Researcher: The target is a DUF2087 domain-containing protein from Alphaproteobacteria: MREKLKQWVLQAVDHRGGKASIVDVARHIWAEHEAELKSAGDLFYTWQYDMRWAAQKLRDDGILAIDRNRHWVRAR

The starting binder is a nanobody: QVQLVESGGGLVQPGGRLRLSCAASGFTFPIIEMQWYRQSPGTERELVAAIDILGGTTDYGDSVKGRFTISRDNAKTTVYLEMNSLKPEDTATYYCSAIESFTEYWGRGTQVTVSS

This is the structural model for those sequences.
Amino acid sequence: MREKLKQWVLQAVDHRGGKASIVDVARHIWAEHEAELKSAGDLFYTWQYDMRWAAQKLRDDGILAIDRNRHWVRAR
Amino acid sequence: QVQLVESGGGLVQPGGRLRLSCAASGFTFPIIEMQWYRQSPGTERELVAAIDILGGTTDYGDSVKGRFTISRDNAKTTVYLEMNSLKPEDTATYYCSAIESFTEYWGRGTQVTVSS
């Protein structure tokens, strides 16, 4: 599930041209994956926290960066 | 009605310390994350610190890492910013923000002035 959230974060950022606010990423993931999130048990209640965790792992790996307005930006 | 109330700002000498507080109330849905931003006149707003309310993730602006610490009260939706080793360049209006589901709310800000 957390590996899917990494993929979904990257897809959302890429859809917005390689840079997106955290709220915009959350809205995109919801728009694309609402049914899966609704059926995912505890993930339905925690997915926005897990999304942030996934983004942090992508940042640790150098795939994603954050700018001074806290937008997520593709680093590679 | 949604409210974010910052407090703890003021005038301090370089090398000094301050603790900012942000109390959140009036939210219908759970707050996901709270943040501190700052802005000086003529500059863009910049991230200072962020914390998710479950306490799993923190984030800091590069210029404050190691000097500032964000924390939250376990019993309330209140966050703190402990500011140590303050520098003149930390002078700014500090804003609290909170993300509720897909909406971001902002406080009115509190002034921090670091001057000799």

How does it sit, numbering each chain sequentially?

Modeller: Every structure and binding effect here is computed rather than measured. In CDR3, binder Phe102 lies against a helical patch of target Ala26, Arg27, Trp30 and Trp47, while binder Ile99 meets target Val23. Binder Ile32 in CDR1 and Asp52 and Leu54 in CDR2 gather around target Tyr49. Binder Glu33 forms salt bridges with target Arg52 and Arg70, and binder Asp59 with target Arg59 and Arg70. The nanobody's framework rests along target Arg68 to Arg70.

Researcher: What happens with Ile31 to Val and Phe102 to Gln in the binder?

Modeller: That variant scores below the start. Ile31 had a backbone hydrogen bond to target Tyr49, and Phe102 covered the tryptophan patch. Polar glutamine may suit that patch poorly, but no reliable pose emerges, and either mutation could be responsible.

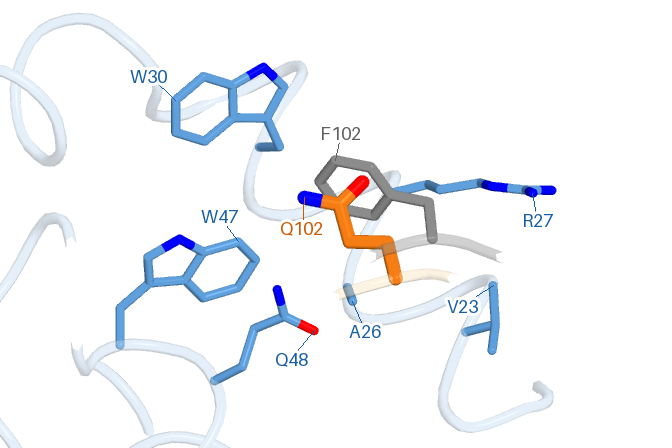
Phe102 to Gln near target Trp30 and Trp47, with the old side chain gray, the new one orange and target residues blue. In every panel, a dashed line is a polar contact in that particular model; the description keeps to bonds found in a majority of the models.

Researcher: And Ile32 to Met with Leu54 to Gln?

Modeller: It comes out behind the start in the prediction. Both original side chains lean on target Tyr49, so their branched, nonpolar shapes may matter, though the variant's placement is too uncertain to tell.

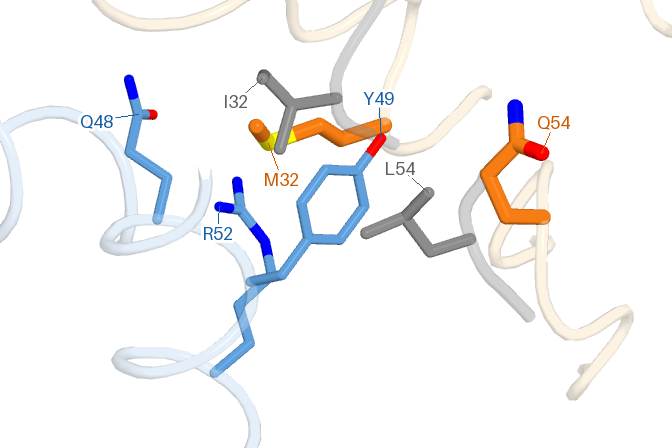
Ile32 to Met and Leu54 to Gln, with target Gln48, Tyr49 and Arg52.

Researcher: What about Asp52 to Gln?

Modeller: This scores far above the start and becomes the template, the design that further mutations build on. Aspartate touched only target Tyr49, whereas the longer, neutral glutamine also reaches target Arg52. Binder Ile32 gains a backbone hydrogen bond to target Tyr49. A better fit here seems to outweigh the loss of binder Ala50's packing and Asp59's salt bridge with target Arg70.

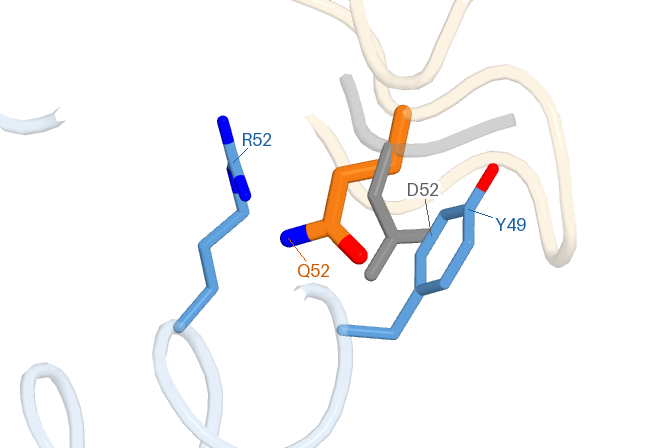
Asp52 to Gln beside target Tyr49 and Arg52.

Researcher: Phe29 to Ser, together with Phe102 to Leu?

Modeller: The pair comes out ahead in the prediction, and both join the template. Position 29 in CDR1 has no consistent target contact either way. Leucine keeps phenylalanine's packing partners and its backbone hydrogen bond to target Arg27. Binder Ser101 gains a backbone hydrogen bond to target Gln48, and binder Glu104 now meets target Val23. A smaller residue may let CDR3 settle better.

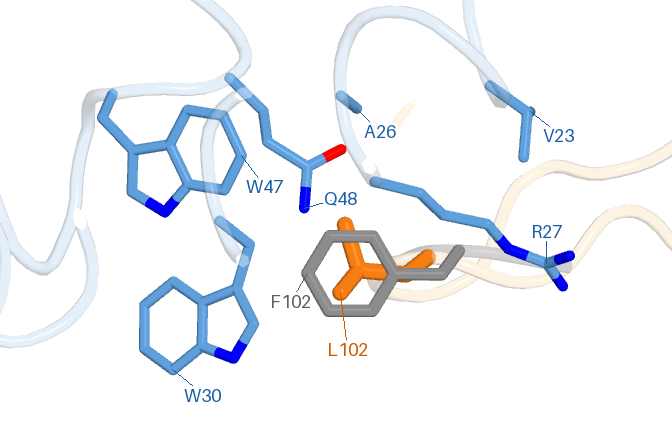
Phe102 to Leu among target Ala26, Arg27, Trp30 and Trp47.

Researcher: How does Leu54 to Ile fare?

Modeller: It scores about level with the template, so leucine stays. Both isomers lie against target Tyr49, apparently offering similar nonpolar surface.

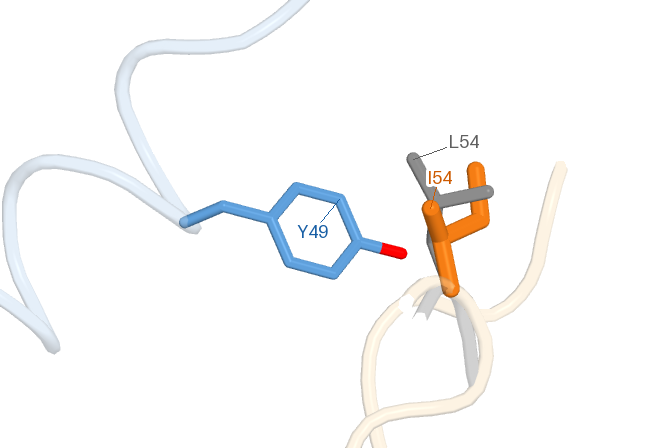
Leu54 to Ile next to target Tyr49.

Researcher: And Leu102 to Glu with Thr103 to Arg?

Modeller: The prediction puts it far behind the template. Glutamate loses leucine's contact with target Trp47, and arginine, like threonine, only grazes target Arg27. A charge on the largely nonpolar patch is a plausible cost, though its effect isn't isolated.

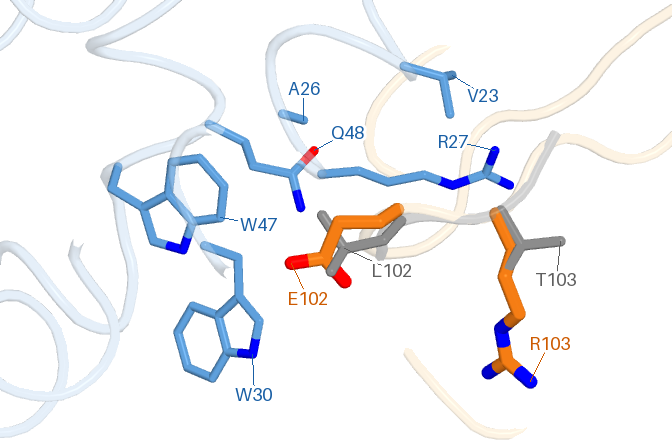
Leu102 to Glu and Thr103 to Arg, with target Arg27, Trp30 and Trp47.

Researcher: What of Ala50 to Pro plus Ile99 to Leu?

Modeller: That scores far below the template. Ala50 in CDR2 hardly reached target Arg70, while Ile99 rested on target Val23. Proline removes a backbone hydrogen-bond donor and could distort the binder, but without a dependable pose this is conjecture.

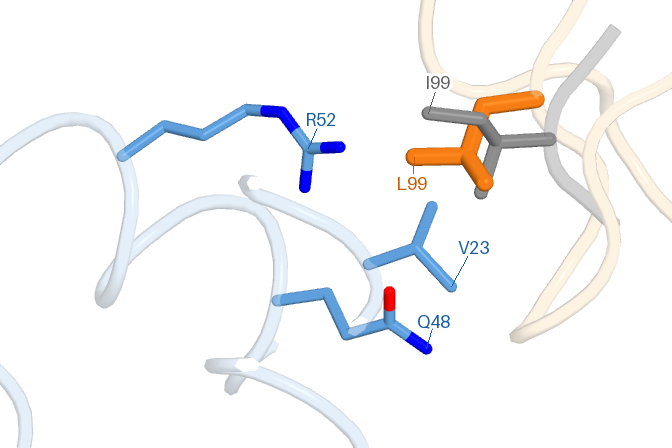
Ile99 to Leu near target Val23, Gln48 and Arg52.

Researcher: Asp59 to Trp with Glu104 to Asp?

Modeller: It falls far behind in the prediction. Binder Asp59 skimmed target Arg59, Ile66 and Arg70, and binder Glu104 touched target Val23. The new contacts are uncertain. Replacing an acid with a bulky ring near two arginines may hurt, as may shortening residue 104.

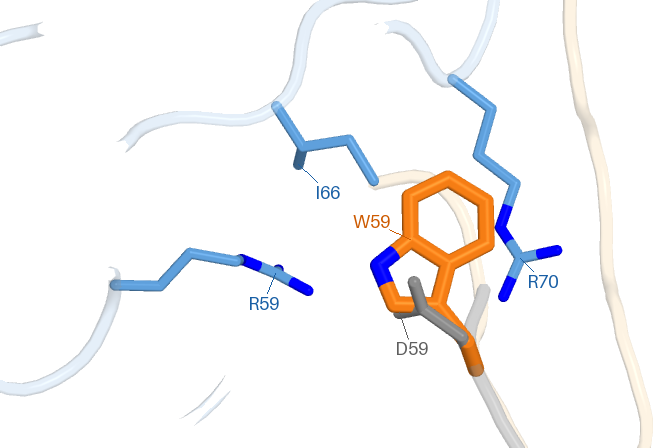
Asp59 to Trp, laid onto the template's pose, with target Arg59, Ile66 and Arg70.

Researcher: How about Ile32 to Tyr and Thr103 to Glu?

Modeller: Together they score far below the template. Tyrosine retains isoleucine's packing against target Gln48 and Tyr49, and glutamate turns a marginal contact with target Arg27 into a salt bridge. Those contacts don't explain the drop.

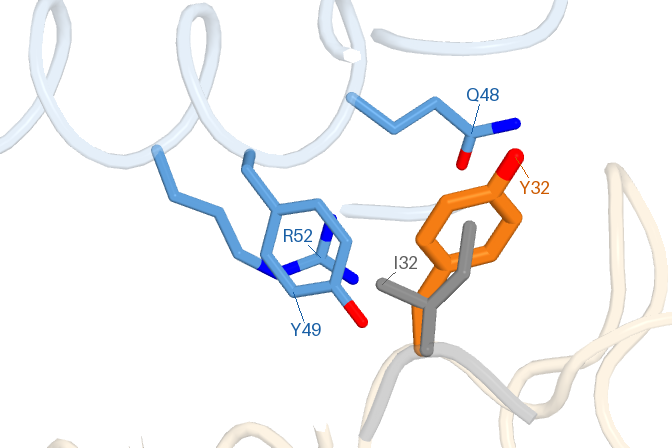
Ile32 to Tyr beside target Gln48, Tyr49 and Arg52.

Researcher: And Gly55 to Ile?

Modeller: The prediction is essentially unchanged, and the template keeps glycine. Isoleucine gives this CDR2 position a new contact with target Tyr49, but binder Gln52 loses its own contact with that ring, and binder Tyr37 leaves target Asn69. The gain and losses may cancel.

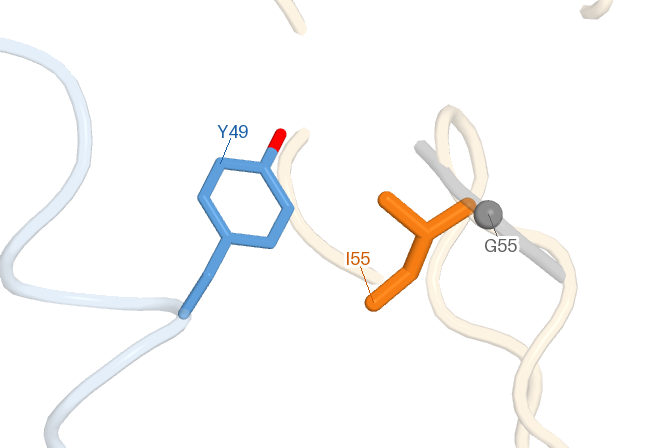
Gly55 to Ile near target Tyr49.

Researcher: What do Asp59 to Glu and Ser101 to Gly do?

Modeller: They score above the template, and both are carried forward. With one more methylene, glutamate forms salt bridges to target Arg59 and Arg70, which aspartate scarcely reached. Glycine preserves the backbone hydrogen bond to target Gln48, while binder Ile99 and Glu104 stop packing against target Val23. The salt bridges are an appealing explanation, but glycine could contribute too.

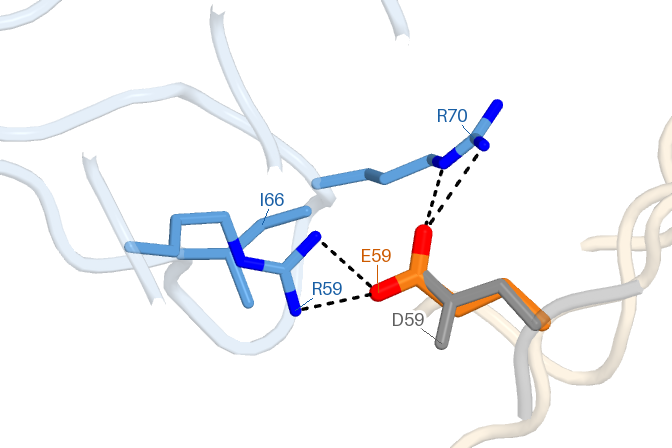
Asp59 to Glu with target Arg59, Ile66 and Arg70.

Researcher: Ile32 to Leu alongside Ala50 to Asp?

Modeller: This comes out far behind the new template in the prediction. Leucine adds contact with target Arg52 but loses the backbone hydrogen bond to target Tyr49. Aspartate gains a salt bridge with target Arg70, yet binder Gln35 and Tyr37 lose their hold on that arginine, and binder Arg45 loses its hydrogen bond to target Asn69. The new contacts may come at the expense of a better network.

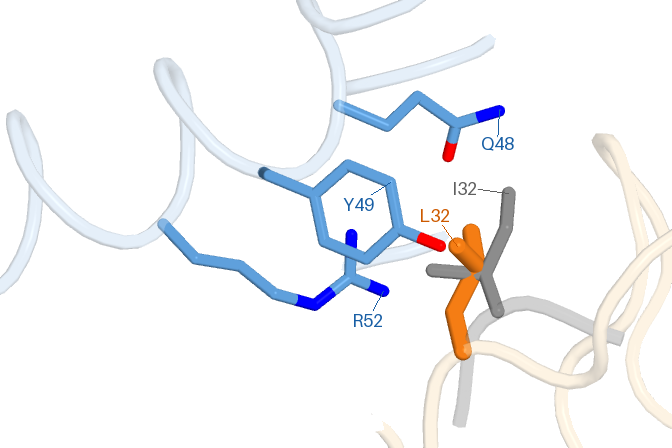
Ile32 to Leu near target Gln48, Tyr49 and Arg52.

Researcher: And Ile32 to Gln with Thr103 to Ile?

Modeller: It scores below the template. Glutamine keeps the contacts with target Gln48 and Tyr49, and position 103 stays peripheral. Binder Arg45 loses its hydrogen bond to target Asn69, but the mutated sites offer no clear explanation.

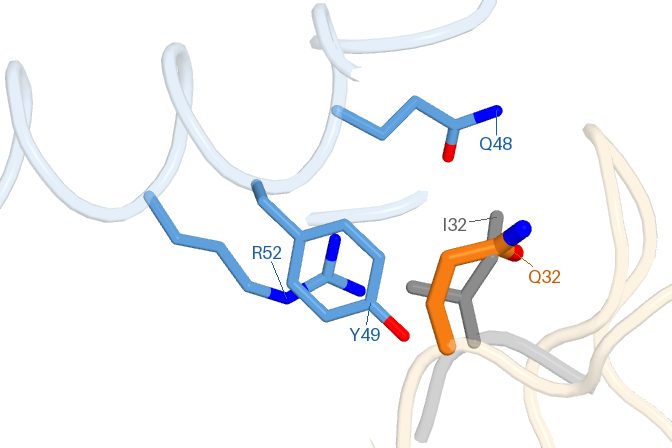
Ile32 to Gln with target Gln48, Tyr49 and Arg52.

Researcher: What about Gln52 to Phe and Leu102 to Phe?

Modeller: That variant lands far behind in the prediction. Binder Phe52 still touches target Arg52 but loses target Tyr49. Binder Phe102 keeps leucine's partners, and binder Ile99 returns to target Val23. Losing the tyrosine contact may matter, though the Gly55 variant tolerated that loss when isoleucine touched the ring instead.

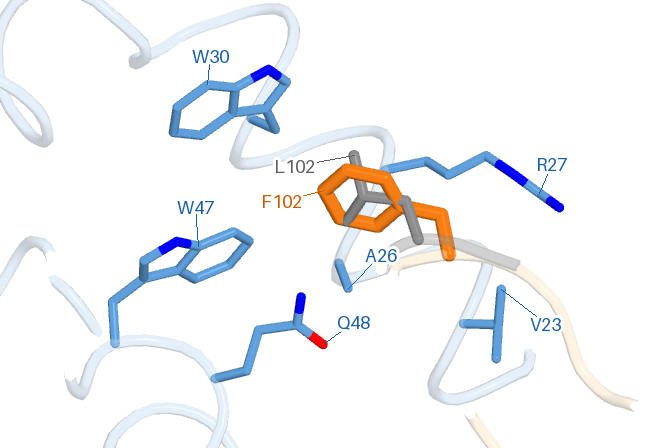
Leu102 to Phe among target Ala26, Arg27, Trp30 and Trp47.

Researcher: Leu102 to Tyr on its own?

Modeller: Tyrosine scores below the template's leucine. It covers the same patch and adds target Gln48, and binder Ile99 regains target Val23. However, binder Gly101 loses its backbone hydrogen bond to target Gln48, suggesting that the larger side chain shifts the loop.

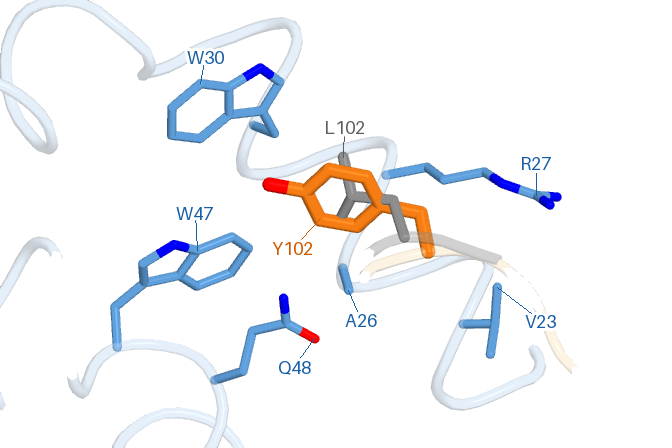
Leu102 to Tyr near target Trp30, Trp47 and Gln48.

Researcher: And Leu54 to Pro with Glu104 to Ala?

Modeller: The prediction places it behind the template. Proline still meets target Tyr49, and residue 104 only brushes target Val23 either way. Binder Gln35 loses its hydrogen bond to target Arg70, perhaps through a small change in how the nanobody sits.

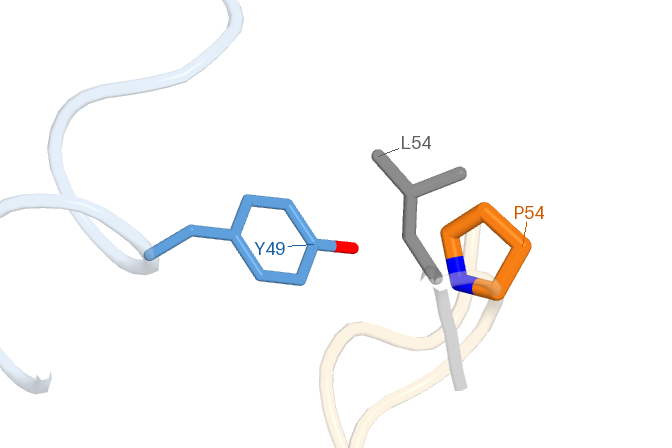
Leu54 to Pro beside target Tyr49.

Researcher: Which design is best overall?

Modeller: The template carrying Phe29 to Ser, Asp52 to Gln, Asp59 to Glu, Ser101 to Gly and Phe102 to Leu. It scores far above the start, with a confidently predicted interface.

Its sequence is: QVQLVESGGGLVQPGGRLRLSCAASGFTSPIIEMQWYRQSPGTERELVAAIQILGGTTEYGDSVKGRFTISRDNAKTTVYLEMNSLKPEDTATYYCSAIEGLTEYWGRGTQVTVSS

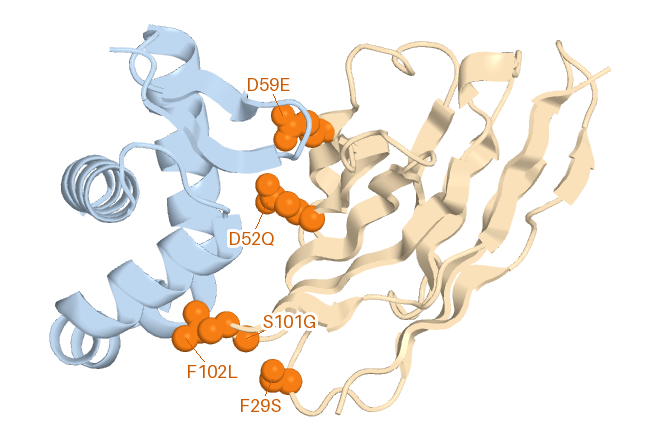
The whole final complex, with the target pale blue, the binder pale orange and side chains that differ from the start as orange spheres.

Researcher: So what does this target want from a binder?

Modeller: Around target Tyr49, the predictions favor Ile32, leucine or isoleucine at 54, and above all Gln52, which spans target Tyr49 and Arg52 and is the only gain traced to a single mutation. Against target Trp30 and Trp47, they favor a moderately sized nonpolar residue, leucine, at binder position 102, with backbone hydrogen bonds from that loop to target Arg27 and Gln48.

For target Arg52, Arg59 and Arg70, they favor glutamates at binder positions 33 and 59, supported by binder Gln35 and by framework Tyr37, Arg45, Glu46 and Leu47 along target Arg68 to Arg70.

They disfavor tyrosine at 102 and, on the weaker evidence of paired mutations, polar or charged residues there, phenylalanine at 52, replacements for Ile32 and prolines in CDR2. An added salt bridge does not guarantee better predicted binding, so avoid gaining one at the cost of existing hydrogen bonds.